The target is a DUF2267 domain-containing protein from Chloroflexota, or possibly one domain of it. The site consists of two helical stretches and a short loop, and the binder is a nanobody. The structures and effects described here all come from computation, and none has been confirmed by experiment.

Target: MSRVIHVDNPGKRRNQARRSIAEILRFLGRKSQIDEEARDMAAMLVFLLHEIKGTIDESAAAWEKRGYWMKVERFVRDWEWIPELAANIDDVIRHQAWDLLPELLADLSPHFDDIQIKTMTRKPSDWRGAYHKLMTEPPAAVPH

Starting nanobody: EVQLVESGGGLVQAGGSLRLSCVASGIIDDSKGMAWYRQPPGNERDWVATISRSFTLYADSVKGRFTVSRDNAKNTLYLQMNSLEPEDTATYYCWDYERKIWGQGTLVTVSS

Predicted structure:
């Protein structure tokens, strides 16, 4: 009997999203073109960055209720780069400005240099259709 | 103070080849990478290729014909251009993502 852990832990979800981004960046490093799959991957990066932001907000809210103000301040600061970068990638995708994507990938990649990947666990089904999904949804509002 | 200087441009017949060089006056930092752009006469500057530690990516218009490479020992970025077409006529610029600087450009003219 196998059991998948179903705990909706923001820290765990954040780590999984970070792992997914790191693997997608590695797959993108194998490409020489911004092809259909790369467009799906770029869109999936936007969704994953938003997921990370959501988990950060959840964790911060929980710690604020417990009075951990210094922890919250430092924690939020560590992730403040996400909203602008996610919005920029989203804008590139929605406006088909693919020539601007490589610079944004170069800005994104260093944030994940700490992740070591021993075995690739993400596969094409994890990002297939993400480009279409993004293009059919309204742009997310930029947090304050 | 780092400067980028492109060279290797010139006049070439369609089907020919050229190799462009971009020499940096300082140590090349590959954290964010470098790129080639080109500006056709009377048009906007277009992305051609990017090379970084993690990515080597090309515009669709140069697929299979152009190769970007780097020689860190010489602080030099290269663009090998094969099977040149008249549509490749442009001033070619190198770009440093980290320092946000452009070179002066080198003109490539491809005749029919």
């Amino acid at each position: 009997m196998s059991r998948v852990i179903h705990v909706d832990n923001p820290g765990k979800r954040r780590n999984q999203a970070r792992r997914s981004i790191a693997e997608i960046l590695r797959f993108l490093g194998r490409k020489s073109q911004i092809d259909e799959e790369a467009r799906d991957m770029a869109a999936m990066l936007v969704f994953l960055l938003h997921e990370i932001k959501g988990t950060i907000d959840e964790s911060a809210a929980a710690w604020e209720k417990r009075g951990y103000w210094m922890k919250v301040e430092r924690f939020v600061r560590d992730w403040e780069w996400i909203p602008e970068l996610a919005a920029n990638i989203d804008d590139v995708i929605r406006h088909q400005a693919w020539d601007l994507l490589p610079e944004l990938l170069a800005d994104l990649s260093p944030h994940f240099d700490d992740i070591q990947i021993k075995t690739m666990t993400r596969k094409p089904s994890d990002w297939r259709g993400a480009y279409h999904k993004l293009m059919t949804e309204p742009p997310a509002a930029v947090p304050h | 103070e780092v400067q980028l200087v492109e060279s290797g441009g010139g006049l070439v017949q369609a089907g020919g080849s050229l190799r462009l060089s971009c020499v940096a006056s300082g140590i090349i930092d590959d954290s964010k990478g470098m790129a080639w752009y080109r500006q056709p006469p009377g048009n906007e500057r277009d992305w051609v290729a990017t090379i970084s530690r993690s990515f080597t990516l090309y515009a669709d218009s140069v697929k299979g014909r152009f190769t970007v490479s780097r020689d860190n020992a010489k602080n030099t970025l290269y663009l090998q251009m094969n099977s040149l077409e008249p549509e490749d006529t442009a001033t070619y610029y190198c770009w440093d993502y980290e320092r946000k600087i452009w070179g002066q450009g080198t003109l490539v003219t491809v005749s029919s």

Numbering is sequential along each chain and follows no antibody scheme. Each mutant is compared with the baseline, the best design up to that point.

## Ser31→Asn + Lys32→Ser

In CDR1, Ser31 grazes target Pro110, and Lys32 forms a salt bridge with target Asp107. Against the starting design, this mutant is predicted to be far worse. No reliable pose emerges. Losing the charge pair may be responsible, but the substitutions are not separated here.

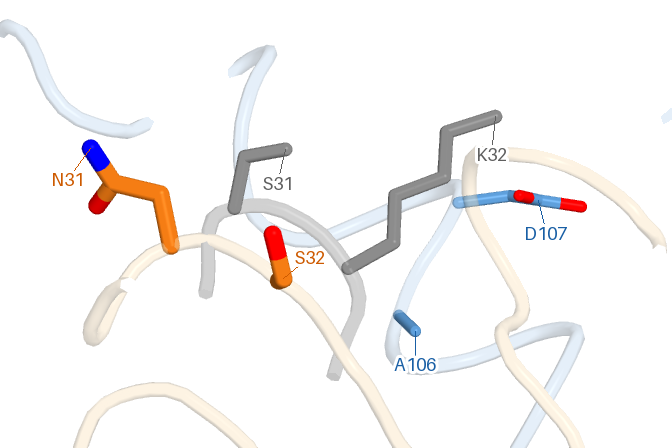
Ser31→Asn + Lys32→Ser laid onto the earlier pose near target Ala106 and Asp107, with old side chains gray, new ones orange and target residues blue. In every panel, a dashed line is a polar contact in that particular model; some don't hold up in repeat predictions, and the text doesn't count them.

## Tyr58→Val

Tyr58, in CDR2, rests against target Ser32 and shares a backbone-to-backbone hydrogen bond with it. Per the model, valine probably lowers affinity sharply. The nanobody cannot be placed with confidence, perhaps because a short, branched side chain supports this backbone pairing poorly.

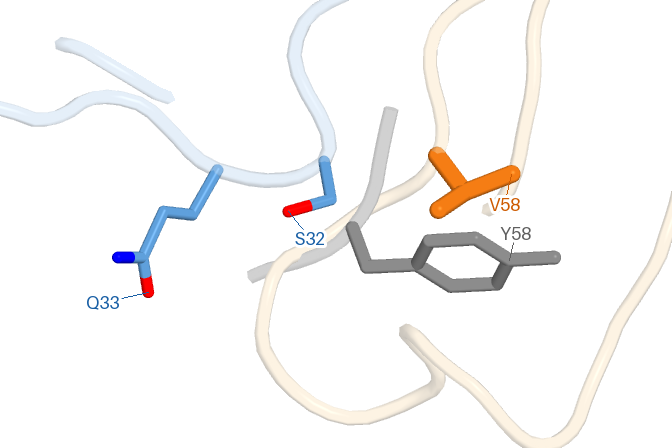
Tyr58→Val beside target Ser32 and Gln33.

## Lys32→Tyr

This time the nanobody's Lys32, the partner of target Asp107, changes alone. Introducing tyrosine is expected to weaken binding greatly. The pose becomes uncertain; tyrosine can donate a hydrogen bond, but has no positive charge to offer the carboxylate.

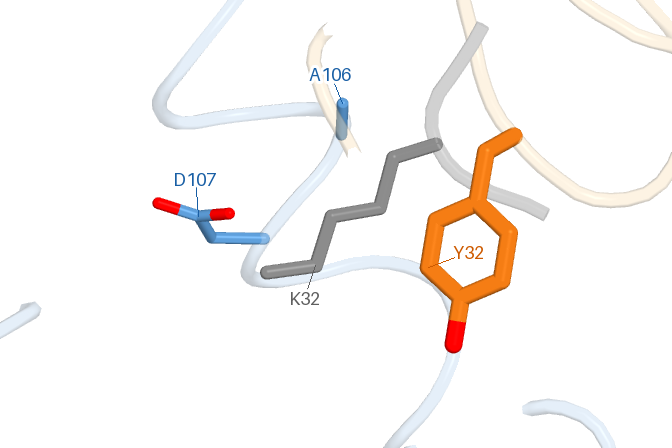
Lys32→Tyr laid onto the earlier pose, near target Ala106 and Asp107.

## Lys32→Trp

Tryptophan now replaces the same lysine opposite target Asp107. The mutant is computed to be far worse than the baseline, again without a dependable pose. Small and bulky neutral replacements have fared alike, which suggests that the charge matters.

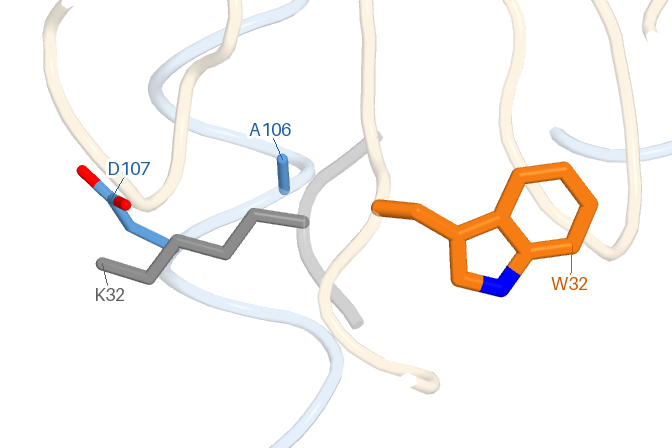
Lys32→Trp laid onto the earlier pose, near target Ala106 and Asp107.

## Ser54→Met

Ser54, in CDR2, only brushes target Gly29 and Ser109. According to the model, methionine probably boosts affinity. Its longer side chain reaches target Leu25, plausibly adding hydrophobic contact where serine contributed little. This mutant becomes the baseline.

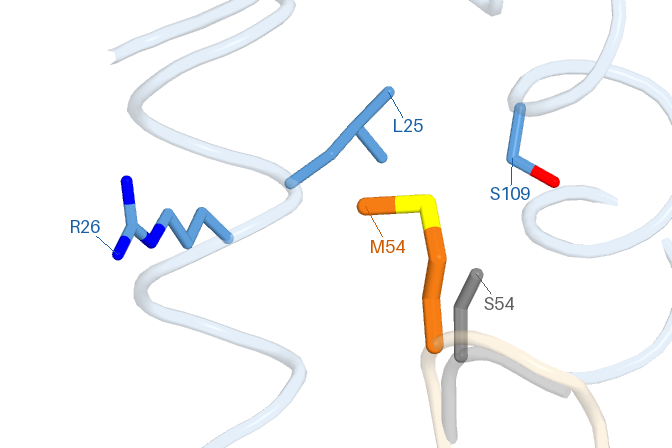
Ser54→Met with target Leu25, Arg26 and Ser109.

## Tyr97→Trp

Tyr97, in CDR3, lies against target Glu103 and Ala106. Introducing tryptophan is predicted to reduce binding severely. With no trustworthy pose, I can only suggest that the larger ring fits poorly against this helix or that the hydroxyl is missed.

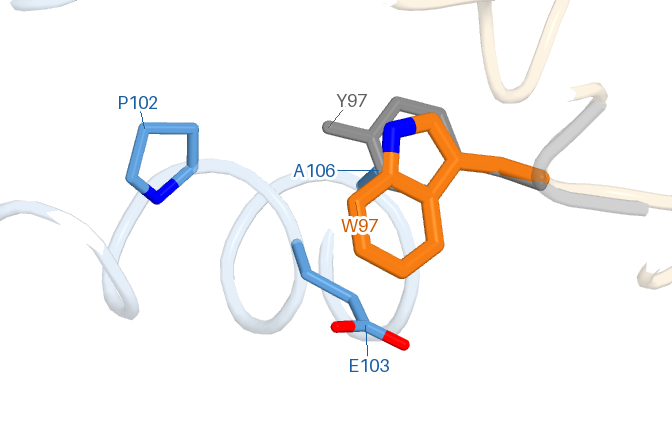
Tyr97→Trp laid onto the earlier pose, with target Pro102, Glu103 and Ala106.

## Tyr58→Gln

Here glutamine replaces the tyrosine whose backbone pairs with target Ser32. The prediction is worse than for the baseline. Yet the pairing survives, a backbone hydrogen bond to target Gln33 appears, and the nanobody's Met54 gains contact with target Ser109. These contacts do not explain the decline.

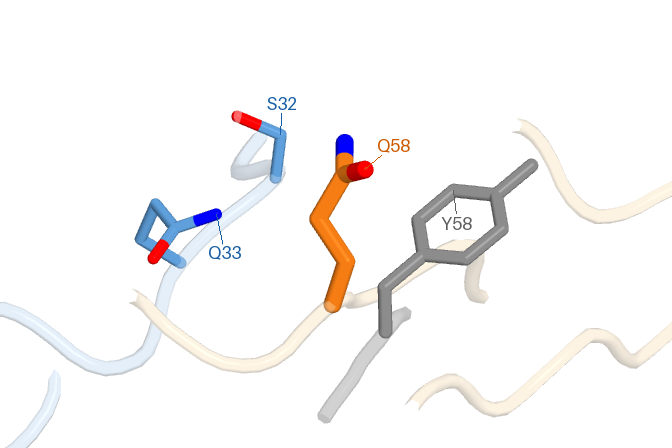
Tyr58→Gln beside target Ser32 and Gln33.

## Lys100→Glu

Lys100, in CDR3, forms salt bridges with target Glu103 and Asp107. Per the model, reversing its charge probably lowers affinity drastically. No convincing pose remains, as one might expect from placing a carboxylate opposite an acidic patch.

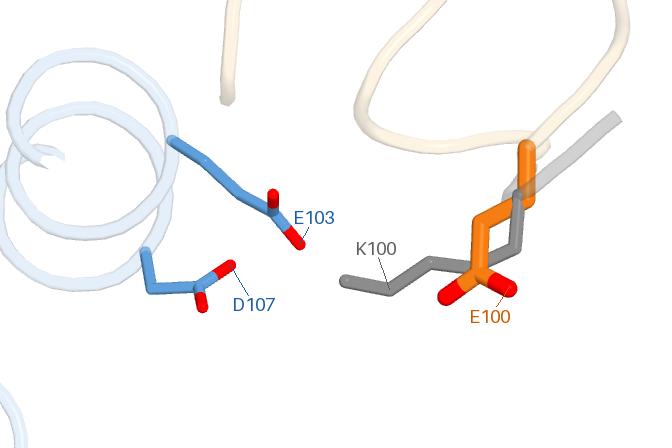
Lys100→Glu with target Glu103 and Asp107.

## Ser52→Thr

Ser52, in CDR2, has no consistent contact with the target. Introducing threonine is expected to raise binding. It lightly touches target Ala106, while the nanobody's Phe55 loses contact with target Gly29. So small a contact hardly explains the gain, though the added methyl group might steady the loop. Thr52 joins Met54 in the baseline.

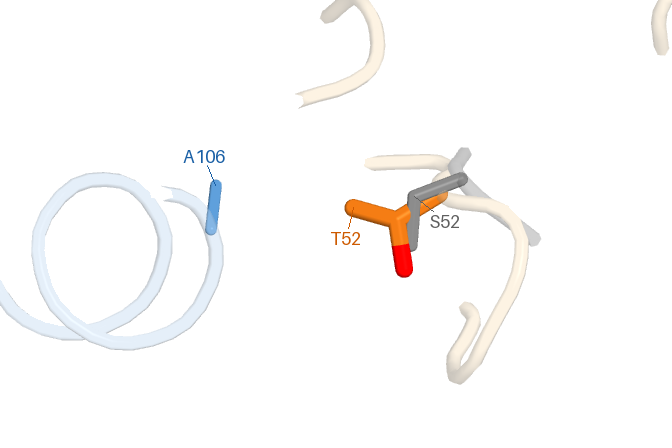
Ser52→Thr near target Ala106.

## Ser31→Gly + Leu57→Val

The nanobody's Ser31 skims target Pro110, while Leu57, in CDR2, sits against target Ser32 and Gln33. This mutant is predicted to be far worse than the baseline.

Gly31 makes no lasting contact, and Val57 touches target Ser32 and Pro102. The nanobody's Met54 trades target Leu25 for Ser109, and Phe55 regains target Gly29. Its Lys32 leaves target Ala106, and its Arg53 loses a salt bridge to target Asp113. A looser CDR1 or poorer filling at position 57 could each contribute.

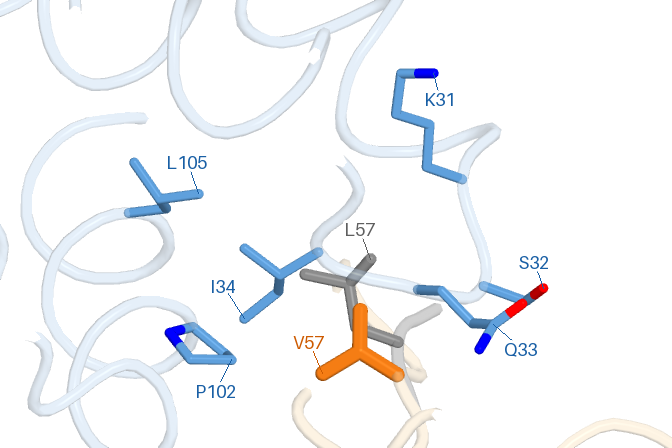
Leu57→Val among target Lys31, Ser32, Gln33, Ile34, Pro102 and Leu105.

## Met54→Glu + Leu57→Phe

In the baseline, Met54 contacts target Leu25, and Leu57 contacts target Ser32 and Gln33. The model suggests that this pair of substitutions boosts affinity.

Glu54 hydrogen-bonds to target Ser109, and Phe57 spreads across target Leu28, Lys31, Ser32, Gln33, Ile34 and Pro102. Framework Tyr37 gains a hydrogen bond to target Asp99, Thr52 reaches target Pro102, and Phe55 gains packing on target Leu25. The nanobody also gives up contacts: Lys32 with target Ala106, Trp47 with target Pro102, and Arg53 with target Asp113.

The ring appears to fill the space between loop and helix, but neither substitution can take the credit alone. Both enter the baseline, alongside Thr52.

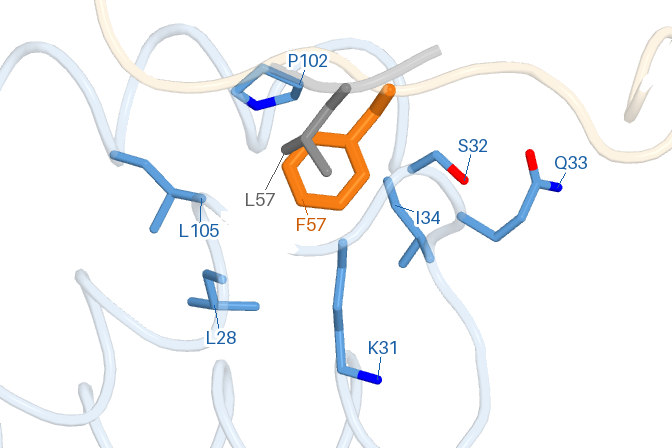
Leu57→Phe among target Leu28, Lys31, Ser32, Gln33, Ile34, Pro102 and Leu105.

## Phe55→Leu

Phe55, in CDR2, touches both target helices: Leu25, Leu28 and Gly29 on one, Leu105, Ala106 and Ser109 on the other. Introducing leucine is predicted to cut binding sharply. It retains only target Leu105, so hydrophobicity without the ring's reach seems insufficient.

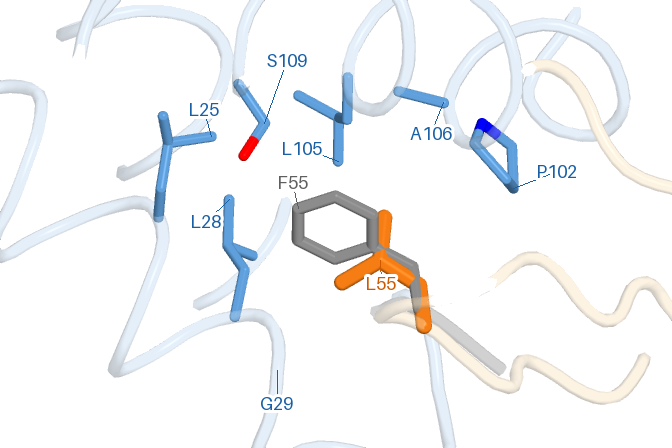
Phe55→Leu with target Leu25, Leu28, Gly29, Leu105, Ala106 and Ser109.

## Phe57→Tyr + Tyr58→Met

Phe57 lies between the target loop and target Pro102, and Tyr58 pairs with target Ser32. Compared with the baseline, the computed result is worse.

Tyr57 keeps most of the packing but exchanges its nonpolar contact with target Leu28 for a hydrogen bond to that residue's backbone. Met58 keeps the pairing and adds a backbone hydrogen bond to target Gln33, while framework Trp47 loses target Ile34. The new bonds may not repay the lost packing, though either substitution could be responsible.

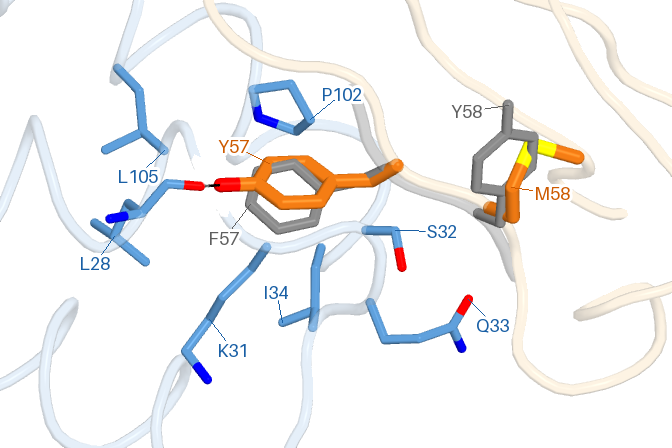
Phe57→Tyr + Tyr58→Met with target Leu28, Lys31, Ser32, Gln33, Ile34 and Pro102.

## Glu54→Gln + Tyr58→Phe

Glu54 hydrogen-bonds to target Ser109, and Tyr58 holds target Ser32. Per the model, these substitutions probably lower affinity greatly. The nanobody adopts a different pose, with Gln54 bonding to the backbone of target Phe112 and Ile115, and Phe58 just grazing target Gly29. Both changes are chemically modest, and I cannot tell which drives the move.

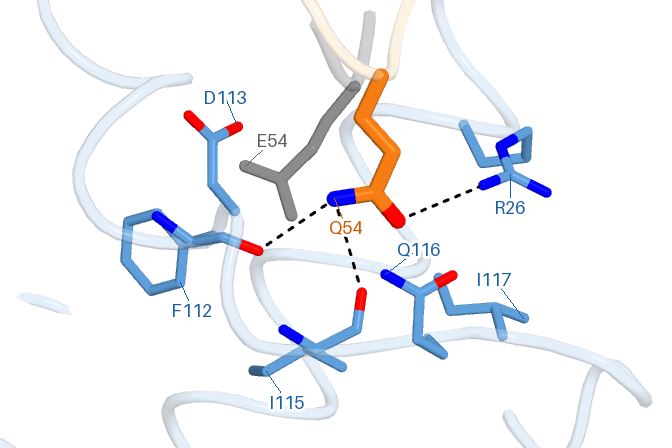
Glu54→Gln with the old binder laid onto the new pose, near target Arg26, Phe112, Asp113 and Ile115.

## Phe55→Tyr

This substitution adds a hydroxyl to the ring that spans the target helices. Introducing it is expected to weaken binding severely. The pose shifts, Tyr55 only brushes target Leu25 and Ser109, and the nanobody's Trp47 loses target Ile34. The groove probably has little room for a polar tip.

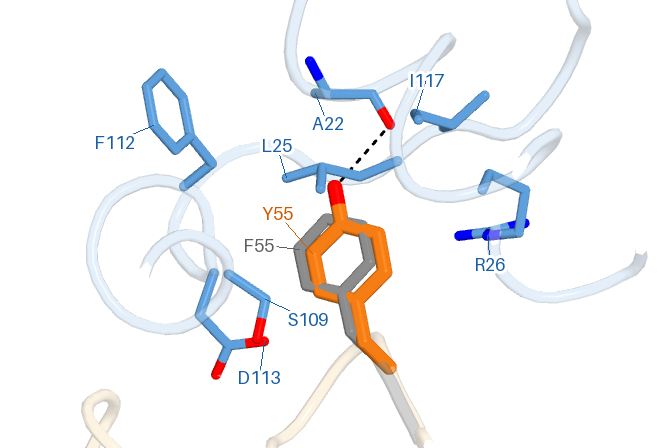
Phe55→Tyr with the old binder laid onto the new pose, near target Ala22, Leu25, Arg26 and Ser109.

## Phe55→Ser

Serine replaces the ring lying against target Leu25, Leu28 and Leu105. The mutant is predicted to be far worse than the baseline and has no credible pose. A small polar side chain presumably leaves these leucines uncovered.

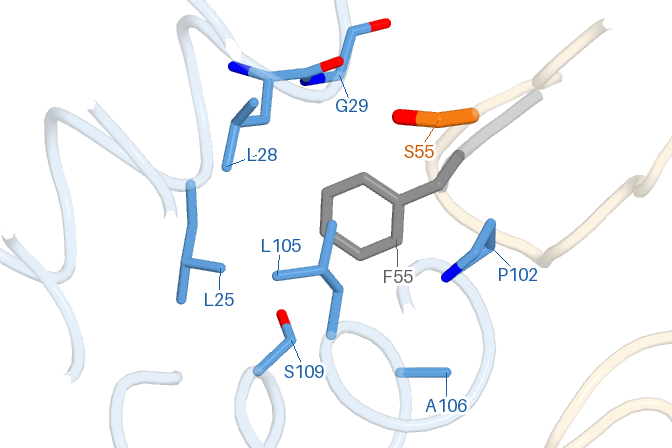
Phe55→Ser laid onto the earlier pose, with target Leu25, Leu28, Gly29 and Leu105.

## Phe55→Ile

Isoleucine takes over the position bridging target Leu25 and Leu105. In the model, affinity probably falls steeply. Ile55 touches only target Gly29 and Pro102, and its neighbours suffer: Thr52 loses target Pro102, Glu54 its bond to target Ser109, and Phe57 target Leu28. The flat ring may help seat the whole of CDR2.

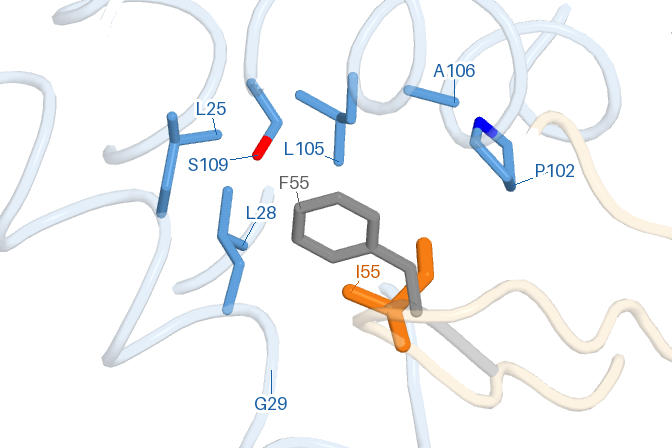
Phe55→Ile with target Leu25, Leu28, Gly29, Pro102 and Leu105.

## Phe55→His

Histidine puts a different ring where Phe55 meets the target leucines. Introducing it is predicted to lower binding greatly, and the pose is unresolved. Although aromatic, histidine is probably too small and polar for this groove.

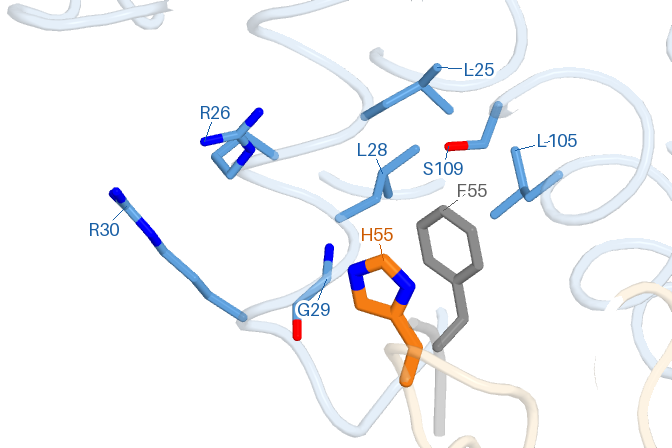
Phe55→His laid onto the earlier pose, with target Leu25, Leu28, Gly29 and Leu105.

## What the target wants

The best design carries Ser52→Thr + Ser54→Glu + Leu57→Phe. It is predicted to be far better than the start, and its interface is modelled with confidence.

Final nanobody: EVQLVESGGGLVQAGGSLRLSCVASGIIDDSKGMAWYRQPPGNERDWVATITREFTFYADSVKGRFTVSRDNAKNTLYLQMNSLEPEDTATYYCWDYERKIWGQGTLVTVSS

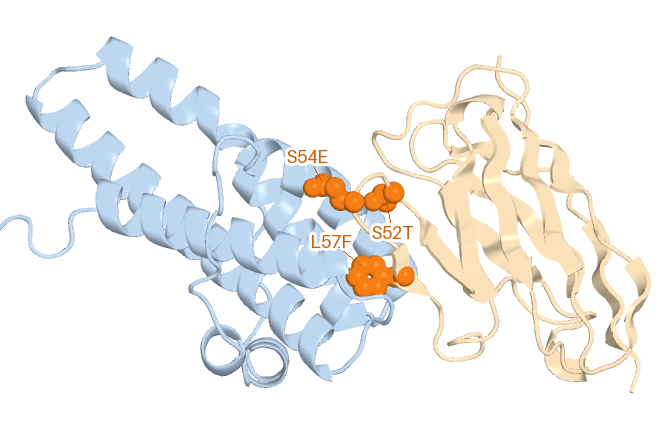
The final complex, with the target pale blue, the binder pale orange and the side chains that differ from the start as orange spheres.

The predictions favor a hydrophobic centre built on CDR2, with phenylalanine at position 55 spanning the target's leucine-lined groove. The best design also has Phe57 between the target loop and helix, and Glu54 bonded to target Ser109, though these were only assessed together. Threonine is preferred to serine at nanobody position 52, and tyrosine at 58, where the backbone pairs with target Ser32.

At the acidic patch of target Glu103 and Asp107, the predictions favor positive charge. The nanobody's Lys32 pairs with both in the final model, and Lys100 is worth keeping although it is no longer among the steady contacts. Tyr97 lies on target Glu103 and bonds to the backbone of target Asp99. Tyr37, Trp47, Thr50, Asp60 and Lys63 complete the nanobody's interface, but were never varied.

On the nanobody, the predictions argue against neutral residues at 32, an acid at 100, tryptophan at 97, replacing Tyr58, and anything smaller or more polar than phenylalanine at 55.